# A Nanobody Against the CS Domain of a Fluke Protein

A lysine stands on one β-strand of the target, separated from a second lysine by a single tyrosine. Its side chain offers a partner both a positive tip and a nonpolar stem. The target is a CS domain-containing protein from Echinostomatoidea, possibly a single domain of it, and the binder is a 125-residue nanobody.

Target: MAQSKEATVPNYGILEPSSDTVILNLSIRGVKPAPKLTFFKNSSEAANGDILIDFKEKEFRFEFIGRNELANKRYRLRLCDLPGDLNTGRCKYKVIKDSVLIVLKKKDSSRAWLSDISSLDPVDDD

Starting nanobody: QVQLQESGGGLVQPGGSLRLSCAASGLTSSILDMGWFRQAPGKEREFVAMIILIAGDTDYADSVKGRFTISRDNGKNTVYLQMDSLKPEDTAVYYCAAAIELFDYYDDESEYDSWGQGTQVTVSS

Computed backbone of the complex, before any changes:
Amino acid sequence: MAQSKEATVPNYGILEPSSDTVILNLSIRGVKPAPKLTFFKNSSEAANGDILIDFKEKEFRFEFIGRNELANKRYRLRLCDLPGDLNTGRCKYKVIKDSVLIVLKKKDSSRAWLSDISSLDPVDDD
Amino acid sequence: QVQLQESGGGLVQPGGSLRLSCAASGLTSSILDMGWFRQAPGKEREFVAMIILIAGDTDYADSVKGRFTISRDNGKNTVYLQMDSLKPEDTAVYYCAAAIELFDYYDDESEYDSWGQGTQVTVSS
């Protein structure tokens, strides 16, 4: 299969369930969570794709590279200039059916991020 | 702070059905996950079922798969456990639990922040 296809930005929603947490719900149609085996923690958390994610102080980068029935799908999301610093060691992601949840933990919980993040445009990865 | 109230327990014959309800109150907009655990006399509390509220994703203990169904009420902070084909070994106090963070391990009771007081289910002829 040709691997030159262009990545697209996934649709996503934003929740701020607590003072220290923001969740992005990325719509990745067809993605399935991998089986729940503890020794598979870093190989692939999706059964049908590979996820690369990098959390930095004021940004994060996400990429999904589909496999099997999703081999023609590639998604990328990069948000820069977040309203405050991330507590990167507490940030994580979780695959569920048809979605990837990205959990952002704030270092400073004193201000809400929802409207600021909703105003950010994804950045091209160059 | 979240308060949970279970209801729907009772006495039922083997093969029967019950539907448990868990009503959440308080700071309910912060709840991301809800689950059911149970504890039989003299045994440790064990995982039964879970739901991720924002996505509707569910999972079950192997001992109840195909017989129990967890669900939620649209527009309300109520979660249900439909229990069909009940067996004597299902006899236990059933506890509702809620978490304000997404689980790493949903079958680990330490991941849940709030608990109900429990409702008794007895399966006996």

All structures and changes in binding described here come from computation, and none from experiment. Residues are numbered sequentially along each chain, without an antibody numbering scheme. Each candidate is built on, and compared with, the best design so far, called the template. All substitutions are in the nanobody.

## Ile54 to Val, Asp57 to Tyr, Leu102 to Ile

Two substitutions fall in CDR2 and one in CDR3. The starting nanobody cannot be placed reliably on the target, so the old residues have no defined partners.

The candidate is predicted to improve binding and becomes the template. Val54 now lies against the target's Leu15 and Pro17, and Tyr57 against its Ile96. Ile102 packs among the target's Ile23, Lys94 and Val103, and its backbone hydrogen-bonds to the target's Lys92. Nonpolar packing by both loops probably settles the pose, though the individual contributions cannot be separated.

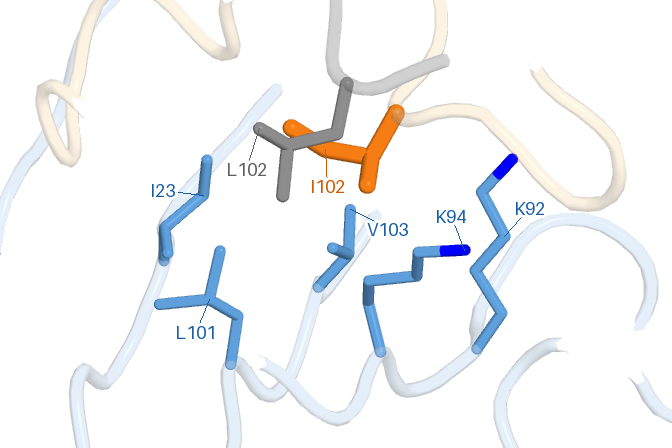
Leu102 to Ile beside the target's Ile23, Lys92, Lys94 and Val103, with the old side chain gray, the new one orange and target residues blue. Dashes in these pictures mark polar contacts in a single prediction; a bond that most other predictions lack is treated as absent in the text.

## Ala55 to Ser, Ile102 to Lys, Phe103 to His

Ala55 in CDR2 rests on the target's Leu101. In CDR3, Ile102 sits on the target's Ile23 and Val103, while Phe103 only grazes its Lys92 and Lys94.

Predicted binding is much weaker, and the pose becomes uncertain. All three replacements are more polar, and Lys102 would bring a positive charge to a nonpolar patch bordered by lysines.

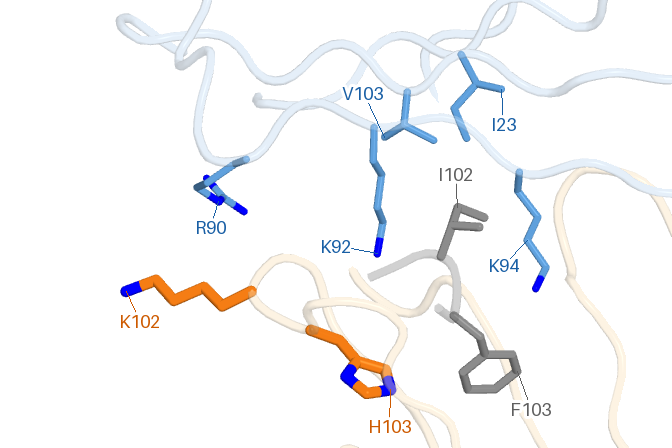
Ile102 to Lys and Phe103 to His, overlaid on the template's pose near the target's Ile23, Lys92, Lys94 and Val103.

## Val54 to Ile, Tyr57 to Gln, Tyr106 to Phe

Val54 covers the target's Leu15 and Pro17, and Tyr57 its Ile96. Tyr106 in CDR3 brushes the target's Lys36 and Lys94.

This combination is computed to be strongly unfavorable, leaving no dependable pose. Glutamine offers less nonpolar surface than tyrosine, and the larger isoleucine may fit less well; either could disturb CDR2.

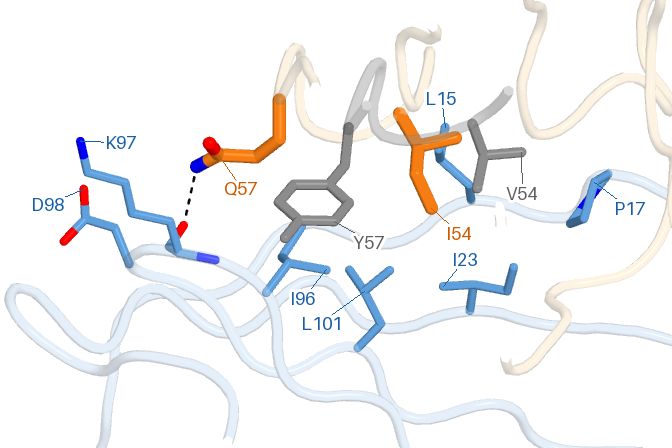
Val54 to Ile and Tyr57 to Gln, with the target's Leu15, Pro17 and Ile96.

## Glu101 to Ser, Ile102 to Leu, Tyr105 to Arg

These positions all belong to CDR3. Glu101 forms salt bridges with the target's Arg90 and Lys105, next to the nonpolar contact of Ile102. Tyr105 packs against the target's Phe40 and Lys41 and hydrogen-bonds to the backbone from Phe40 to Asn42.

The candidate is a far poorer predicted binder, with no settled placement. Losing an acid and gaining a base plausibly works against so lysine-rich a surface.

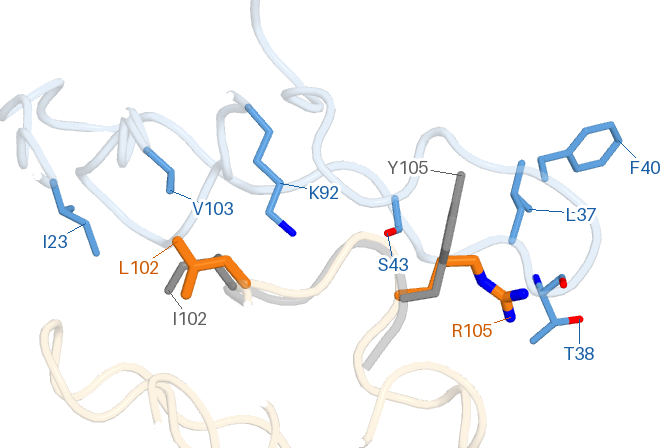
Tyr105 to Arg and Ile102 to Leu, overlaid on the template's pose near the target's Ile23, Phe40, Lys92 and Val103.

## Leu32 to Val, Ile52 to Ala, Asp107 to Asn

Leu32 in CDR1 leans on the target's Pro17, and Ile52 in CDR2 lightly touches its Ile96 and Leu101. Asp107 in CDR3 forms a salt bridge with the target's Lys36.

Together the substitutions are predicted to impair binding severely. No reliable pose remains. Two nonpolar side chains shrink and a charge disappears, so both packing and electrostatic attraction may suffer.

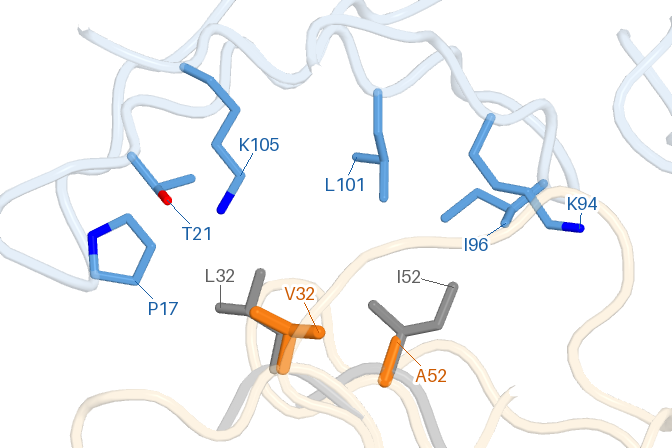
Leu32 to Val and Ile52 to Ala, overlaid on the template's pose near the target's Pro17, Ile96 and Leu101.

## Glu101 to Gln, Tyr105 to Trp

Glu101 pairs with the target's Arg90 and Lys105, and Tyr105 engages the target's backbone around Lys41.

Predicted binding is weaker, and the placement is unresolved. Glutamine keeps the shape of glutamate without its charge, while tryptophan keeps an aromatic ring without the hydroxyl. Either loss could matter.

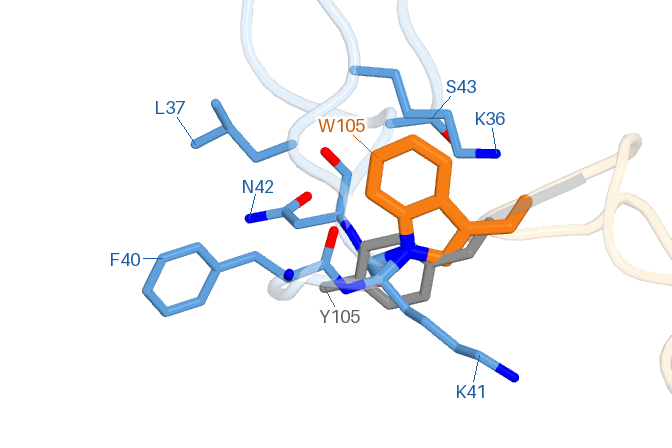
Tyr105 to Trp beside the target's Phe40, Lys41 and Asn42.

## Glu101 to Ser, Ile102 to Leu

This candidate alters the salt-bridging Glu101 and the adjacent Ile102, which lies on the target's Ile23 and Val103.

The pair is computed to be unfavorable and gives no trustworthy pose. Serine cannot form the salt bridges, and leucine branches differently from isoleucine. The setback is smaller than when Tyr105 to Arg accompanied the same pair, suggesting that the arginine carries a cost of its own.

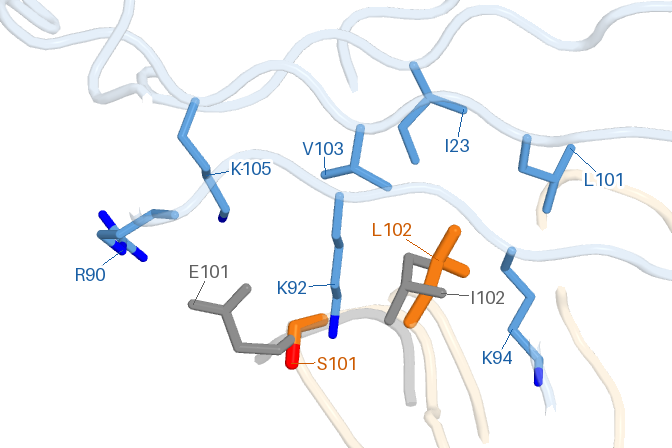
Ile102 to Leu and Glu101 to Ser, with the target's Ile23, Arg90, Val103 and Lys105.

## Ser29 to Ile, Asp107 to Gln

Ser29 in CDR1 makes glancing contact with the target's Pro17, and Asp107 pairs with its Lys36.

The result is a poorer predicted binder whose position is uncertain. Glutamine, like asparagine, cannot form a salt bridge, which may explain the loss, although added bulk at position 29 could also contribute.

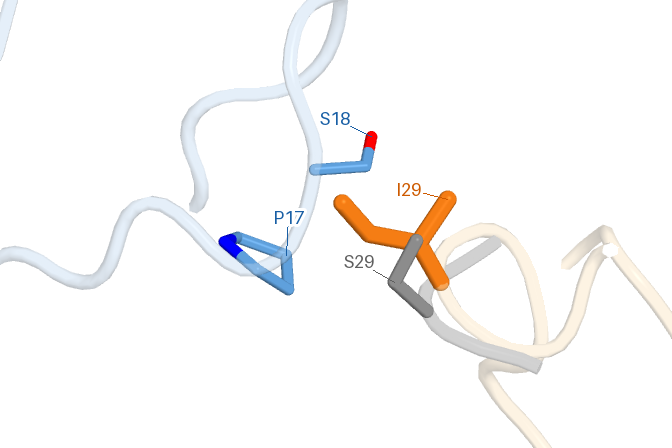
Ser29 to Ile near the target's Pro17 and Ser18.

## Ser29 to Val, Tyr57 to Val, Glu101 to Lys

Ser29 lies at the fringe of the target's Pro17, Tyr57 covers its Ile96, and Glu101 bridges its Arg90 and Lys105.

Binding is predicted to be greatly impaired, with no credible pose. Charge reversal at position 101 is a likely cause, since it would turn attraction into repulsion, but the valines are not tested separately.

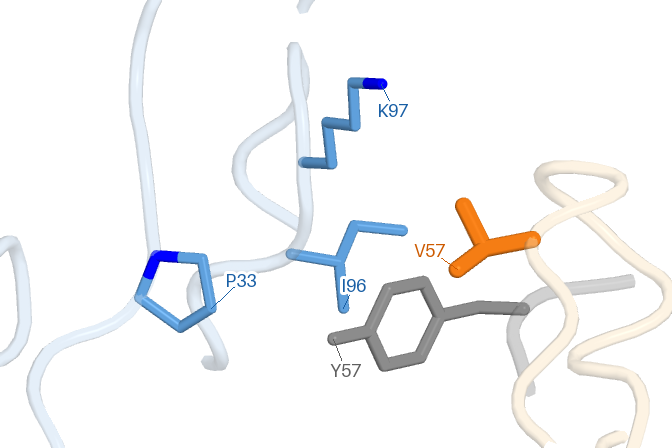
Tyr57 to Val near the target's Ile96 and Lys97.

## Ala55 to Leu, Ile100 to Leu

Ala55 touches the target's Leu101, whereas Ile100 in CDR3 has no lasting contact with the target.

Predicted binding is stronger, and both substitutions enter the template. Leu55 reaches the target's Leu15 as well as Leu101, while Leu100 just skims its Lys105. Fuller coverage of the nonpolar patch probably helps, and the gain comes even though Tyr105 gives up its hydrogen bonds to the backbone of the target's Phe40 and Asn42.

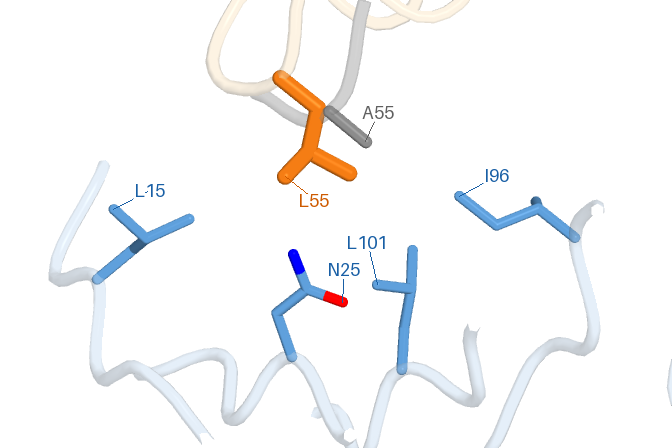
Ala55 to Leu among the target's Leu15, Asn25, Ile96 and Leu101.

## Ala99 to Ser, Phe103 to Val, Tyr106 to Arg

Of these CDR3 residues, only Phe103 meets the target, and only faintly, at Lys92 and Lys94. Ala99 and Tyr106 make no persistent contact in this template.

The candidate is a much better predicted binder and becomes the template. The backbone hydrogen bond to the target's Lys94 passes from Asp104 to the nanobody's Val103, and Asp104 now packs on the target's Lys92. Valine favors an extended backbone and may align the loop with the target's strand. Ser99 and Arg106 do not engage the target, so the contacts leave their roles unexplained.

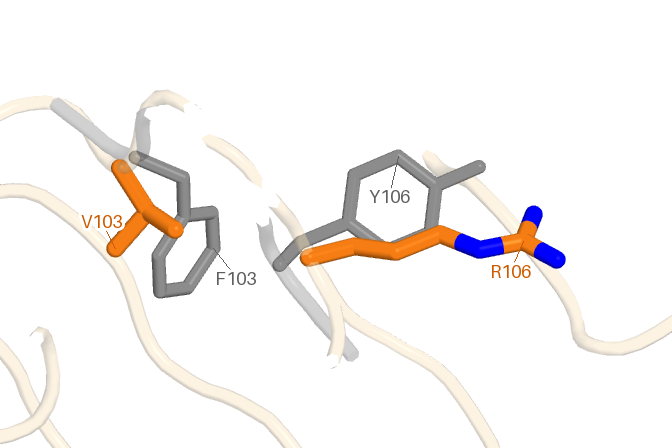
Phe103 to Val and Tyr106 to Arg, with no target residue close enough to be drawn.

## Val54 to Met, Tyr105 to Asn, Asp107 to Tyr

Val54 sits on the target's Leu15 and Pro17. Tyr105 by now packs on the target's Lys41 and hydrogen-bonds to its Glu45, and Asp107 pairs with its Lys36.

The substitutions are computed to be highly unfavorable. Met54 keeps the same partners, but Asn105 trades its contacts for a hydrogen bond to the backbone of the target's Phe39, and Tyr107 finds no stable partner. The damage therefore seems to lie mainly in CDR3.

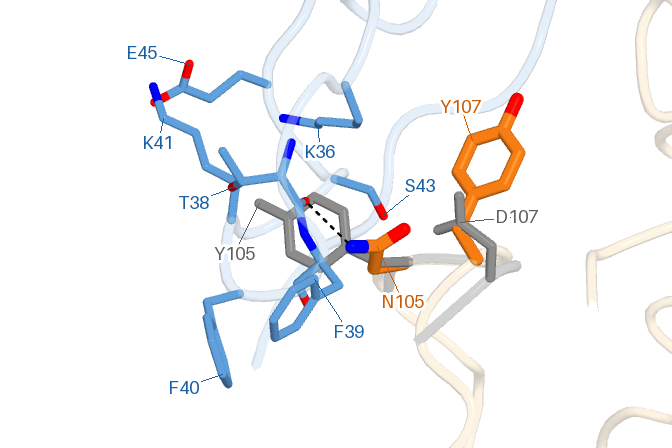
Tyr105 to Asn and Asp107 to Tyr, with the target's Lys36, Phe39, Lys41 and Glu45.

## Leu32 to Lys, Tyr57 to Asp, Tyr105 to Arg

Leu32 packs against the target's Pro17 and Thr21, Tyr57 against its Ile96, and Tyr105 against its Lys41.

Predicted binding is far weaker, and the nanobody has no well-defined position. Each substitution puts a charge at a packing contact, where shedding water is probably costly.

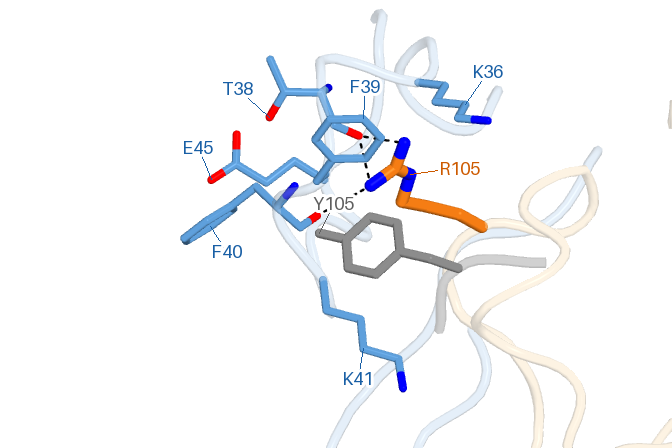
Tyr105 to Arg near the target's Lys36, Lys41 and Glu45.

## Leu32 to Arg, Ile52 to Phe, Asp104 to Glu

Leu32 covers the target's Pro17 and Thr21, and Ile52 grazes its Lys94, Ile96 and Leu101. Asp104 both packs on the target's Lys92 and forms a salt bridge with it.

This candidate is predicted to impair binding sharply. Arg32 only brushes the target's Ser18, Glu104 keeps the packing but not the salt bridge, and Val54 leaves the target's Leu15. Phe52 packs on the target's Lys94 and Leu101, and new contacts appear elsewhere, including a salt bridge from the nanobody's Asp33 to that lysine. They apparently cannot make up for the losses.

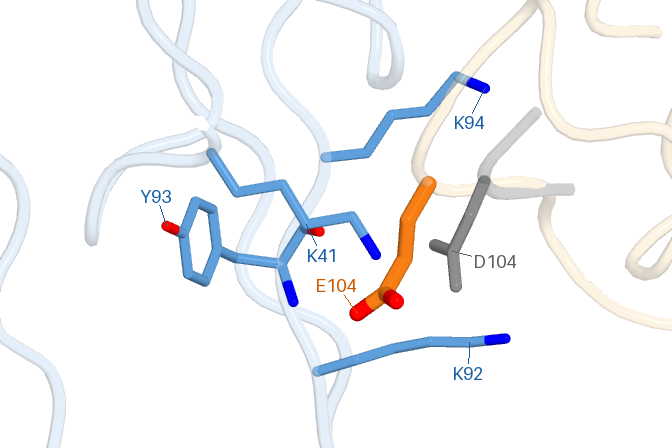
Asp104 to Glu beside the target's Lys41, Lys92 and Lys94.

## Ile102 to Tyr, Asp104 to Trp, Asp107 to Gln

Ile102 rests on the target's Ile23 and Val103, while Asp104 and Asp107 pair with its Lys92 and Lys36, respectively.

The result is a much poorer predicted binder that cannot be placed with assurance. Both aspartate charges are gone, and the large rings may crowd the loop where it meets the target's strand.

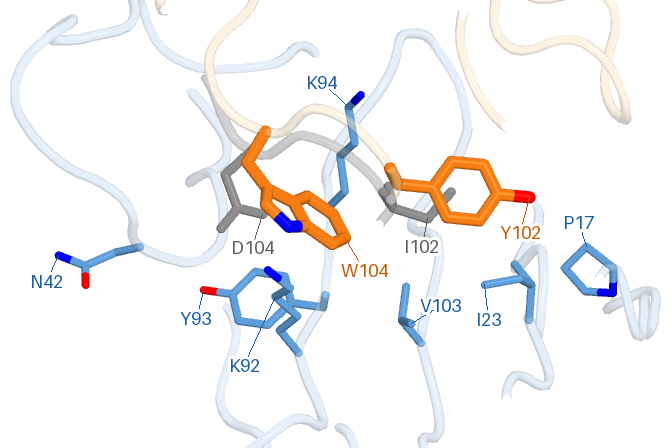
Asp104 to Trp and Ile102 to Tyr, with the target's Ile23, Lys92, Lys94 and Val103.

## Leu32 to Phe, Val54 to Leu

Both residues touch the target's Pro17, with Leu32 also reaching its Thr21 and Val54 its Leu15.

The pair is computed to be very unfavorable. Both replacements keep their partners, and Phe32 adds the target's Ile23. However, Leu55 loses the target's Leu15, and Ile102 loses its hold on the target's Ile23 and Val103. The extra bulk appears to displace neighbors that were already well seated.

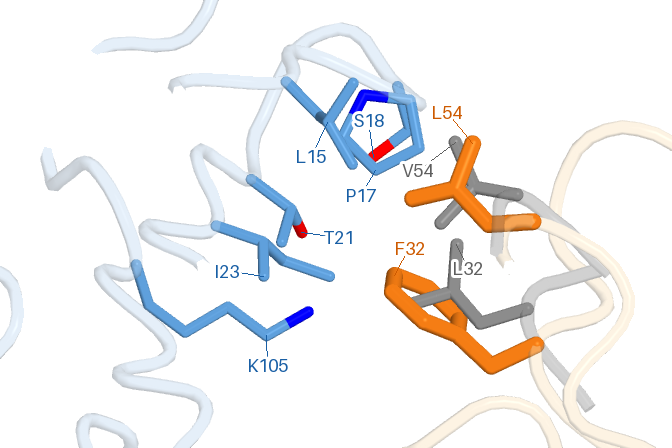
Leu32 to Phe and Val54 to Leu, with the target's Leu15, Pro17, Thr21 and Ile23.

## Tyr57 to Trp, Ile102 to Lys, Asp104 to Tyr

Tyr57 lies on the target's Ile96, Ile102 on its Ile23 and Val103, and Asp104 against its Lys92.

Predicted binding weakens greatly, and no clear pose emerges. Adding a base and removing an acid beside the target's lysines is a plausible cause; the effect of Trp57 cannot be distinguished.

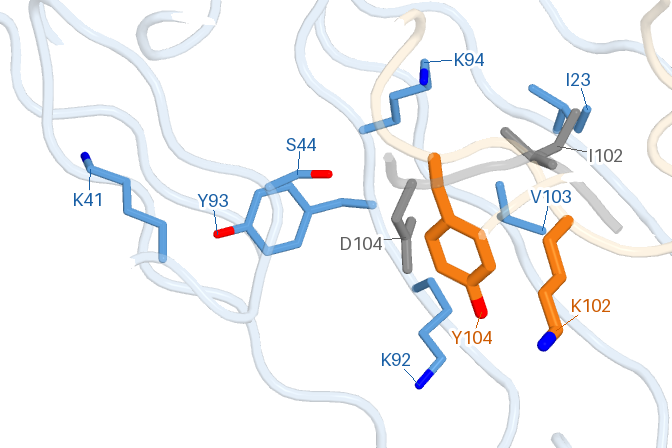
Asp104 to Tyr and Ile102 to Lys, with the target's Ile23, Lys92, Lys94 and Val103.

## Leu32 to Ile, Tyr57 to Asp, Asp104 to Thr

Leu32 contacts the target's Pro17 and Thr21, Tyr57 its Ile96, and Asp104 its Lys92.

These substitutions are predicted to impair binding. Ile32 and Asp57 retain the same partners, so the pose does not strictly require a ring at position 57. Thr104 offers the target's Lys92 only a hydrogen bond. The lost salt bridge and a poorer match to the target's Ile96 may both contribute.

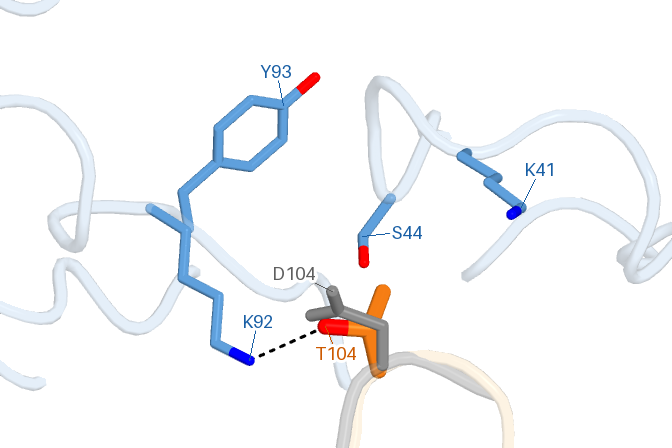
Asp104 to Thr beside the target's Lys41 and Lys92.

## The resulting design

The best design is the template established by Ala99 to Ser, Phe103 to Val and Tyr106 to Arg. It also carries Val54, Leu55, Tyr57, Leu100 and Ile102. Its predicted binding is far stronger than that of the starting nanobody, and its interface is modelled with confidence.

Final nanobody: QVQLQESGGGLVQPGGSLRLSCAASGLTSSILDMGWFRQAPGKEREFVAMIILVLGYTDYADSVKGRFTISRDNGKNTVYLQMDSLKPEDTAVYYCAASLEIVDYRDDESEYDSWGQGTQVTVSS

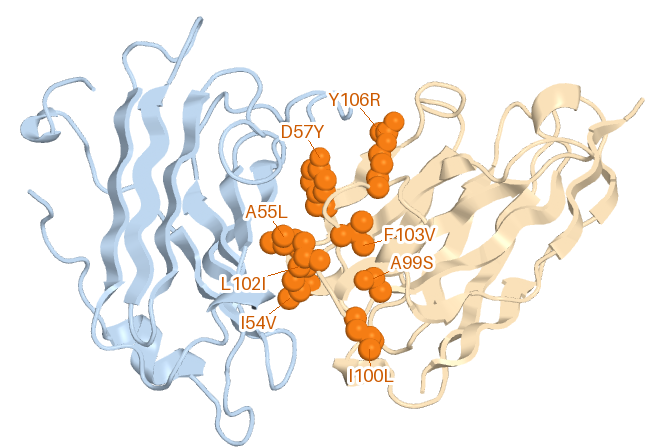
The whole final complex, with the target pale blue, the nanobody pale orange and side chains that differ from the start as orange spheres.

## What this target wants from a binder

The predictions favor closely fitted nonpolar side chains on the target's hydrophobic surface. Leu32 covers the target's Pro17 and Thr21, Val54 its Leu15 and Pro17, Leu55 its Leu15, Asn25 and Leu101, and Tyr57 its Ile96. Ile102 packs on the target's Ile23 and Val103. The β-branched nanobody residues at 102 and 103 also make backbone hydrogen bonds to the target's Lys92 and Lys94.

Around this core, the predictions favor acids facing the target's bases: Glu101 for Arg90 and Lys105, Asp104 for Lys92, and Asp107 for Lys36. The nanobody's Tyr105 adds a ring against the target's Lys41 and a hydrogen bond to its Glu45.

Because substitutions are made in groups, the preference at any single position remains an inference. The computed outcomes argue against removing those acids, placing positive charge at nanobody positions 32, 101, 102 or 105, and enlarging positions 32 and 54 together.